User: What surface of the target does this binder cover? The target is the late competence development protein ComFB from Cyanophyceae, and the binder is a 66-residue minibinder.

Target: MTKTIVNLTLPILVEEIEFALNQYPHHPYQQAFANPDLRQELIAYVLSRVFSLYVVVDEEKQQRIDFKNMYYKPEQKKEREAYIHEGIHYLIEKYAEYVYHHIPSGTNSGFTPSNWFG

Starting binder: NFEGIDEAKFRRITRIMLYRYRYNVGPIEATIMFQYLAAKHFPDYSDEKLDYLLDLFEEELEKAKQ

The predicted pose of the binder on its target:
């Protein structure tokens, strides 16, 4: 019998990030975060700072998780939203500074000028 | 029967989640993502409709692995 620890906050956060980014200007925000590596950094930024709910799931059984009101609280949602916006600004400034100071000419650092300004 | 299912909406949302986040998860985490998406966007679907959506989700997941 095999069991796995799963983070239930992660799928919620992924969609909340998508919603938040759609409220930002396309340039530079949505263009920058079209890079999956930068989105992973944003996910990590928020998950490291918010309450996360973990569950144990039995791999041999298909378990249905009740996402409606299970472990969801309005204060936790507000916390996630605040860190999403904080993380967006932090990462934009961090990677804008990196691109400005490290003008890429064939560098595979995961971020290039085309990824920022496509 | 598959009437009353917004298949295009479900496929679009699923592709966004899988593609844009490089949701590097095993089968269990993928199932949890499906259950979240189904519960949030299609909360009143019957178990039969949800089984159909699961088939669609697995199809999109296989495409994303290629």
């Amino acid at each position: 019998m095999t069991k796995t620890i799963v983070n239930l906050t992660l799928p919620i956060l992924v969609e909340e990030i998508e919603f938040a980014l759609n409220q930002y200007p396309h340039h530079p925000y949505q263009q920058a975060f079209a890079n999956p590596d930068l989105r992973q950094e944003l996910i990590a930024y928020v998950l490291s700072r918010v309450f996360s709910l973990y569950v144990v799931v039995d791999e041999e059984k298909q378990q249905r998780i009740d996402f409606k009101n299970m472990y969801y609280k309005p204060e936790q949602k507000k916390e996630r939203e605040a860190y999403i916006h904080e993380g967006i600004h932090y990462l934009i400034e961090k990677y804008a500074e990196y691109v400005y100071h490290h003008i890429p000419s064939g560098t595979n650092s995961g971020f290039t000028p085309s990824n920022w300004f496509g | 029967n598959f009437e009353g299912i917004d298949e295009a909406k479900f496929r679009r949302i699923t592709r966004i989640m899988l593609y844009r986040y490089r949701y590097n998860v095993g089968p269990i985490e993928a199932t949890i993502m499906f259950q979240y998406l189904a519960a949030k966007h299609f909360p009143d679907y019957s178990d039969e409709k949800l089984d159909y959506l699961l088939d669609l989700f697995e199809e999109e997941l296989e495409k994303a692995k290629q």

Model: It covers a helical face bearing the target's Pro11, Val14, Glu15 and Glu18, along with neighbouring strands and loops. All structures and effects here are computed, and none is confirmed by experiment. The starting binder is our first reference.

User: What does swapping the binder's alanine 39 to asparagine do?

Model: It is predicted to be neutral. Ala39, in the second helix, only grazes the target's Phe67, and asparagine finds no lasting partner. The binder shifts, trading contacts elsewhere, and the reference stays.

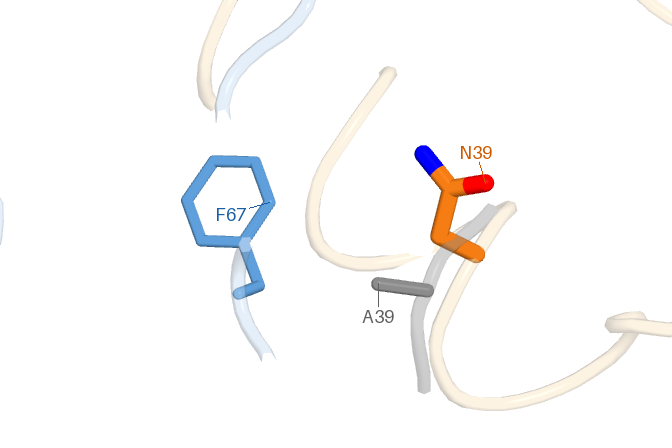
Alanine 39 to asparagine near Phe67, with the old side chain gray, the new one orange and target residues blue. Throughout, dashed lines are the polar contacts of just the one model drawn; a bond that most other predictions lack is treated as absent in the text.

User: And methionine 17 to isoleucine, in the first helix?

Model: This swap is predicted to be harmless, with no gain. Met17 rests on the target's Val14 and Glu15, while isoleucine makes no stable contact. The binder repositions so that its Met33 and Leu37 reach those residues, which may compensate.

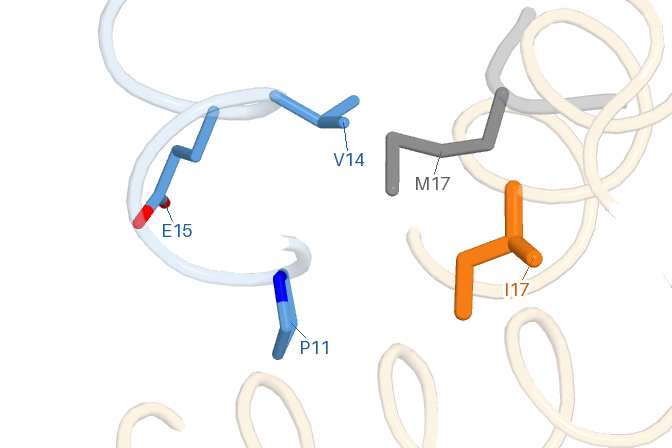
Methionine 17 to isoleucine, with the target's Pro11, Val14 and Glu15.

User: What about tyrosine 36 to lysine?

Model: That is predicted to be harmful. From the second helix, Tyr36 lies against the target's Pro11, Ile12, Glu15 and Phe67 and hydrogen-bonds to Glu15. The lysine variant cannot be placed reliably, probably because a thin, charged chain is a poor substitute for a broad ring among mostly nonpolar neighbours.

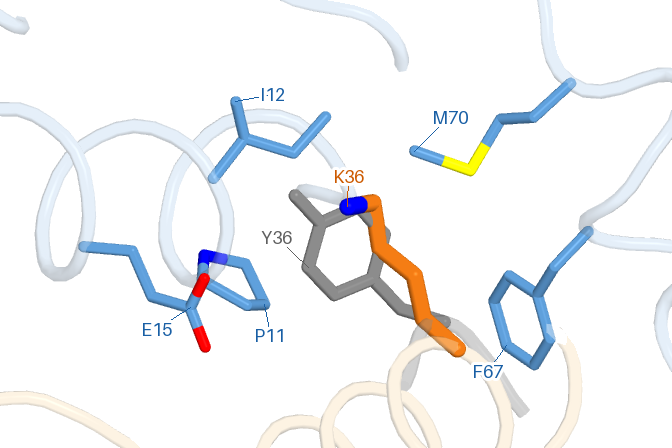
Tyrosine 36 to lysine, with the target's Pro11, Ile12, Glu15, Phe67 and Met70.

User: How does alanine 39 to leucine fare?

Model: The variant is predicted to be neutral. Leucine reaches the target's Phe67 more fully than alanine, but the binder moves and its Ile16 and Met17 lose contacts as others form. Neither polar nor greasy bulk seems to add much here.

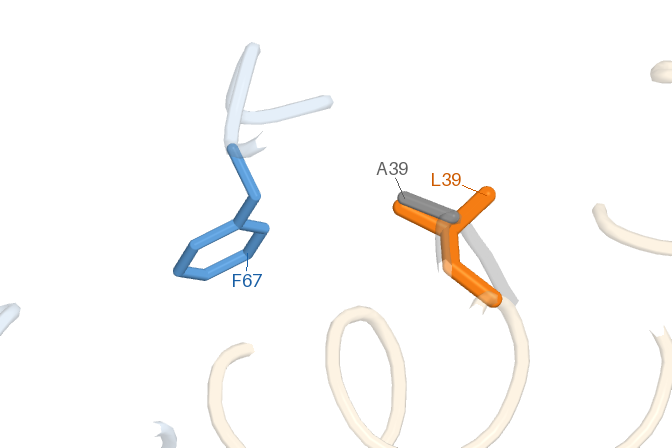
Alanine 39 to leucine, beside the target's Phe67.

User: And isoleucine 28 to tyrosine?

Model: It is predicted to be deleterious. Ile28, in the second helix, sits against the target's Val57 and Glu59. With tyrosine, no dependable binding arrangement emerges, so there are no new contacts to explain the loss.

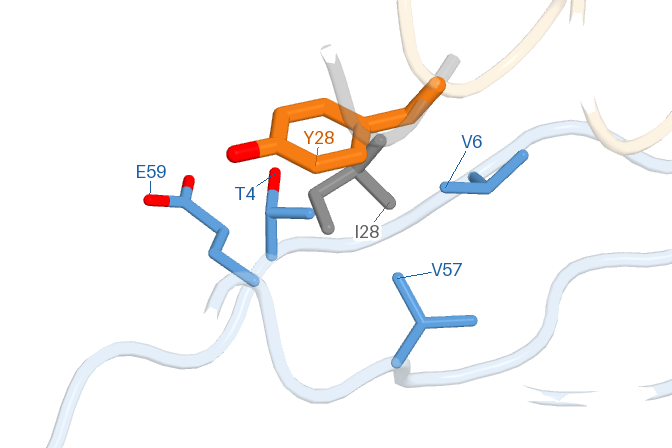
Isoleucine 28 to tyrosine, with the target's Thr4, Val6, Val57 and Glu59.

User: What about isoleucine 28 to phenylalanine?

Model: This is predicted to be strongly beneficial, and it becomes the reference. Phenylalanine keeps the same target partners, Val57 and Glu59, perhaps covering them better. The binder also resettles: its Ile16 takes over the target's Val14 and Glu15 from Met17, and its Arg22 gains a backbone-mediated hydrogen bond with the target's Gln40. Since a ring fits, tyrosine's trouble probably lies in its hydroxyl.

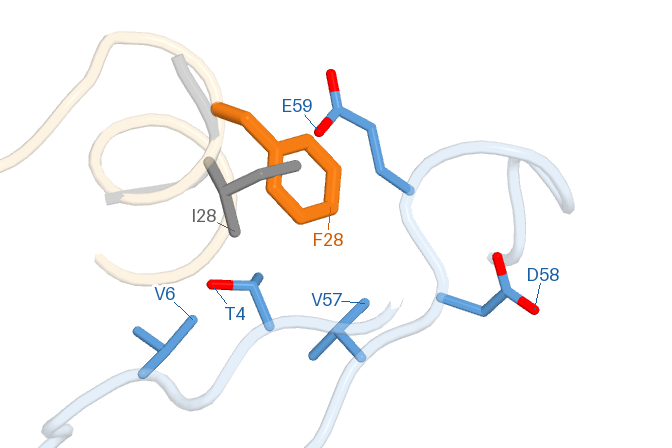
Isoleucine 28 to phenylalanine, with the target's Thr4, Val6, Val57, Asp58 and Glu59.

User: What does methionine 17 to glycine do to this reference?

Model: The swap is predicted to be very harmful. Met17 now leans on the target's Pro11. Glycine loses that contact, and the binder slips, breaking Ile16's contacts too. Isoleucine was tolerated in the starting binder without a steady contact, so glycine's tendency to loosen helices may be the larger problem.

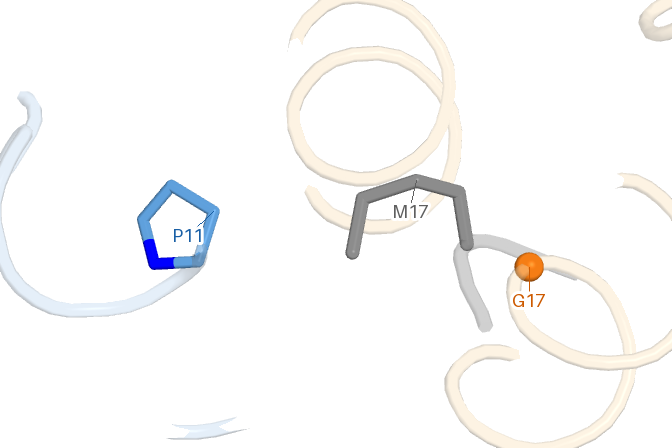
Methionine 17 to glycine, beside the target's Pro11.

User: And valine 25 to alanine, in the binder's loop?

Model: It is predicted to be harmful. Val25 just brushes the target's Leu10, and alanine falls short. The binder's Tyr23 also leaves the target's Leu10 and Val14, and the bond to Gln40 disappears, suggesting that valine helps position its neighbours.

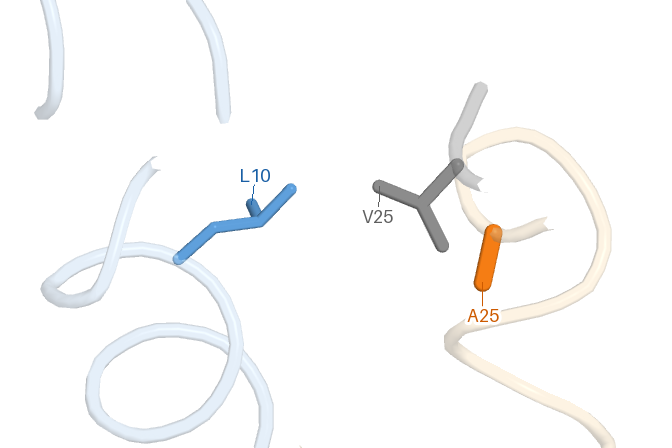
Valine 25 to alanine, beside the target's Leu10.

User: How about lysine 40 to glutamate?

Model: That variant is predicted to be severely deleterious. Lys40, in the second helix, lies along the target's Ile12, and with glutamate the binder has no reliable placement. Repulsion from the target's nearby Glu15 is a plausible cause.

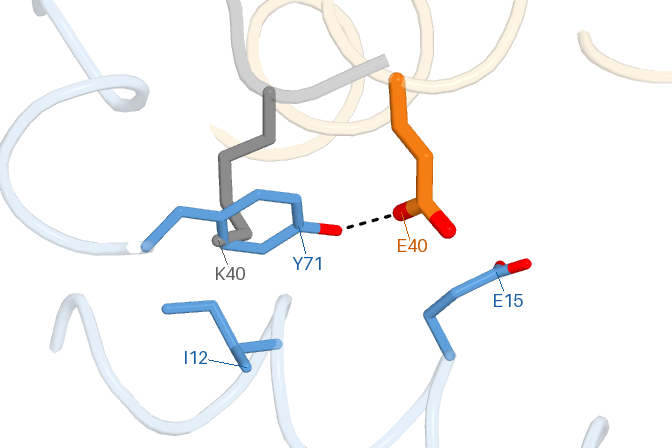
Lysine 40 to glutamate, with the target's Ile12, Glu15 and Tyr71.

User: What happens with arginine 20 to leucine?

Model: It is predicted to be very helpful, so this variant, still carrying Phe28, becomes the reference. Arg20, in the first helix, has no consistent partner in the previous reference. Leucine nestles against the target's Leu10, Pro11 and Val14, a nonpolar patch that likely suits it better than a charge. The binder's Tyr23 leaves that patch, while its Tyr19 gains the target's Arg39 and Ile43 and a hydrogen bond to Gln40.

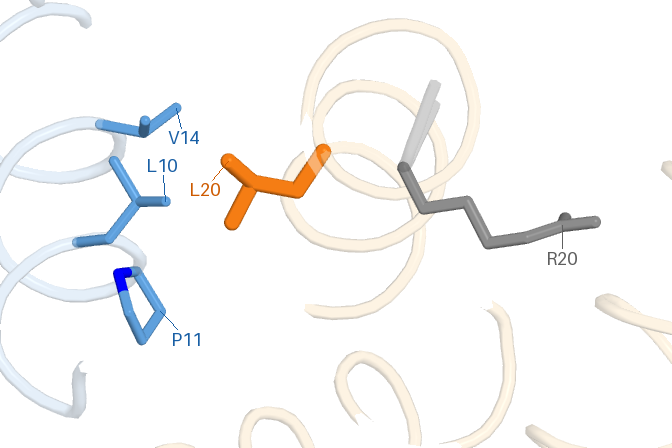
Arginine 20 to leucine, with the target's Leu10, Pro11 and Val14.

User: And glutamate 29 to tyrosine?

Model: This swap is predicted to be deleterious. Glu29, in the second helix, touches the target's Thr4 and sits near the like-charged Glu59. Tyrosine removes that charge, hydrogen-bonds to Thr4 and reaches Val6. These contacts look favorable and do not account for the result.

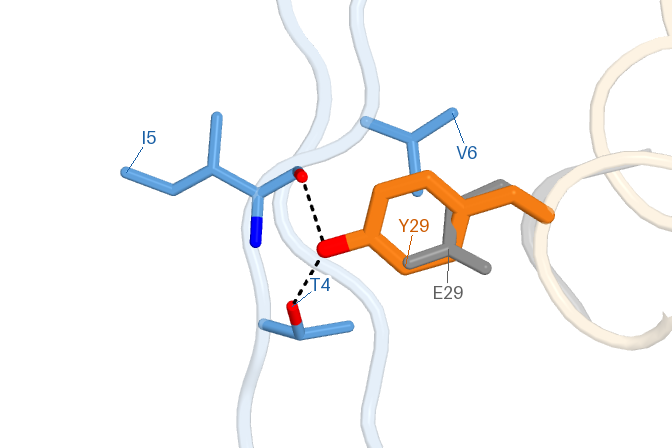
Glutamate 29 to tyrosine, with the target's Thr4, Ile5 and Val6.

User: What about leucine 50 to isoleucine, in the third helix?

Model: The change is predicted to be neutral, and the reference stands. Leu50 touches the target's Lys68 and isoleucine does not, so this contact appears dispensable.

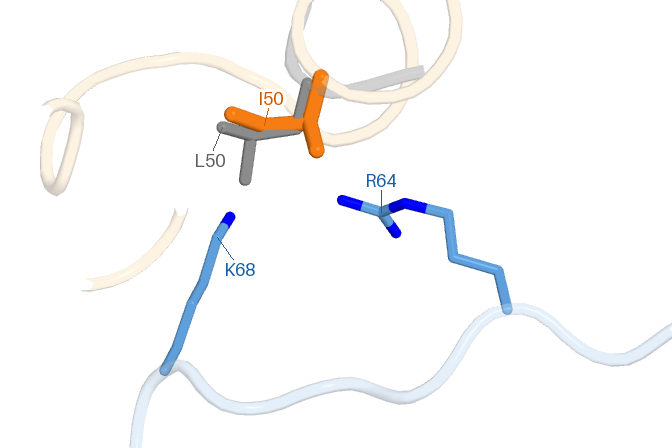
Leucine 50 to isoleucine, with the target's Arg64 and Lys68.

User: And arginine 15 to lysine?

Model: It is predicted to be harmless, though no better. Arg15, in the first helix, forms a salt bridge with the target's Glu18, which lysine fails to hold despite its charge. The bridge seems to contribute little.

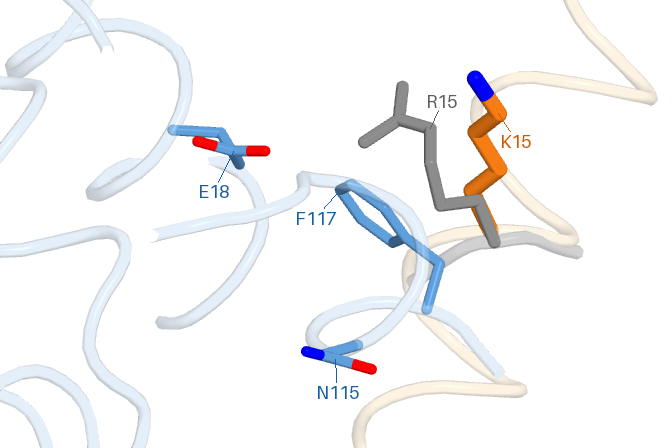
Arginine 15 to lysine, with the target's Glu18, Asn115 and Phe117.

User: How does lysine 40 to isoleucine compare?

Model: This variant is predicted to be neutral. In the current reference, Lys40 touches the target's Ile12 and Tyr72 and forms a salt bridge with Glu15. Isoleucine keeps only Ile12. Taken with the glutamate variant, this suggests that avoiding a negative charge matters more than supplying a positive one.

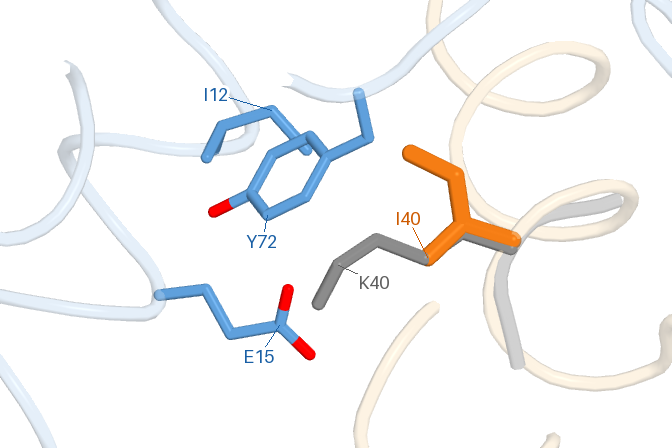
Lysine 40 to isoleucine, with the target's Ile12, Glu15 and Tyr72.

User: What about methionine 33 to histidine?

Model: That is predicted to be harmful. From the second helix, Met33 spans the target's Val6, Leu10 and Pro11. Histidine hydrogen-bonds to the backbone of the target's Asn7 but gives up Val6, and the binder's Ile32, Gln35 and Tyr36 each lose a contact. A stiff, polar ring probably fits this greasy site less well than flexible methionine.

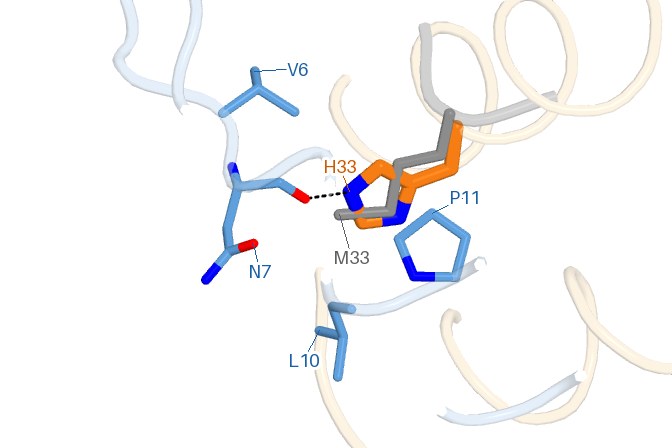
Methionine 33 to histidine, with the target's Val6, Asn7, Leu10 and Pro11.

User: And leucine 37 to tyrosine?

Model: The swap is predicted to be deleterious. Leu37, in the second helix, rests on the target's Pro11. Tyrosine adds Ile12 and a hydrogen bond to Glu15, but the binder's Lys40 and His41 lose their packing against those same residues, and its Gln35 loses a hydrogen bond. The larger ring may crowd out its neighbours.

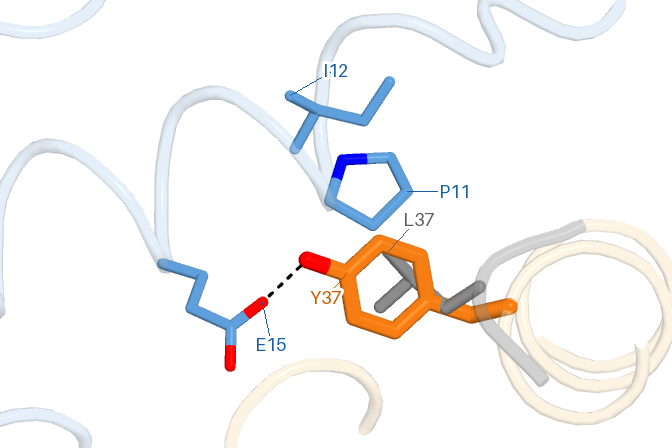
Leucine 37 to tyrosine, with the target's Pro11, Ile12 and Glu15.

User: Which design comes out best overall?

Model: The one combining isoleucine 28 to phenylalanine with arginine 20 to leucine. It is predicted to be far better than the start, with a confidently modelled interface.

Final binder: NFEGIDEAKFRRITRIMLYLYRYNVGPFEATIMFQYLAAKHFPDYSDEKLDYLLDLFEEELEKAKQ

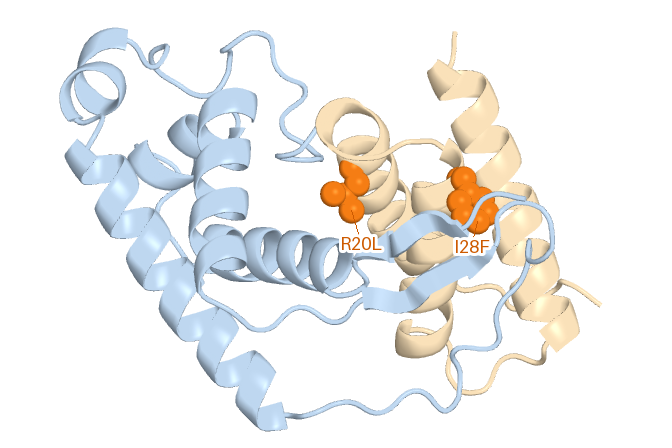
The whole final complex, with the target pale blue, the binder pale orange and the changed side chains as orange spheres.

User: So what does this target want from a binder?

Model: The predictions favor well-fitted nonpolar side chains: the binder's Leu20 on the target's Leu10, Pro11 and Val14, and its Phe28 against Val57 and Glu59. They also favor keeping the binder's flexible Met33, aromatic Tyr36 and aliphatic Leu37 over the target's stretch from Val6 to Ile12, with Val25 supporting the binder's loop. Binder positions 15, 39 and 50 tolerate the swaps tried, and position 40 accepts lysine or isoleucine.

In the binder, the predictions argue against glycine at 17, alanine at 25, histidine at 33, lysine at 36, glutamate at 40, and tyrosine at 28, 29 or 37. A new hydrogen bond is no guarantee of better predicted binding, especially when neighbouring contacts are lost.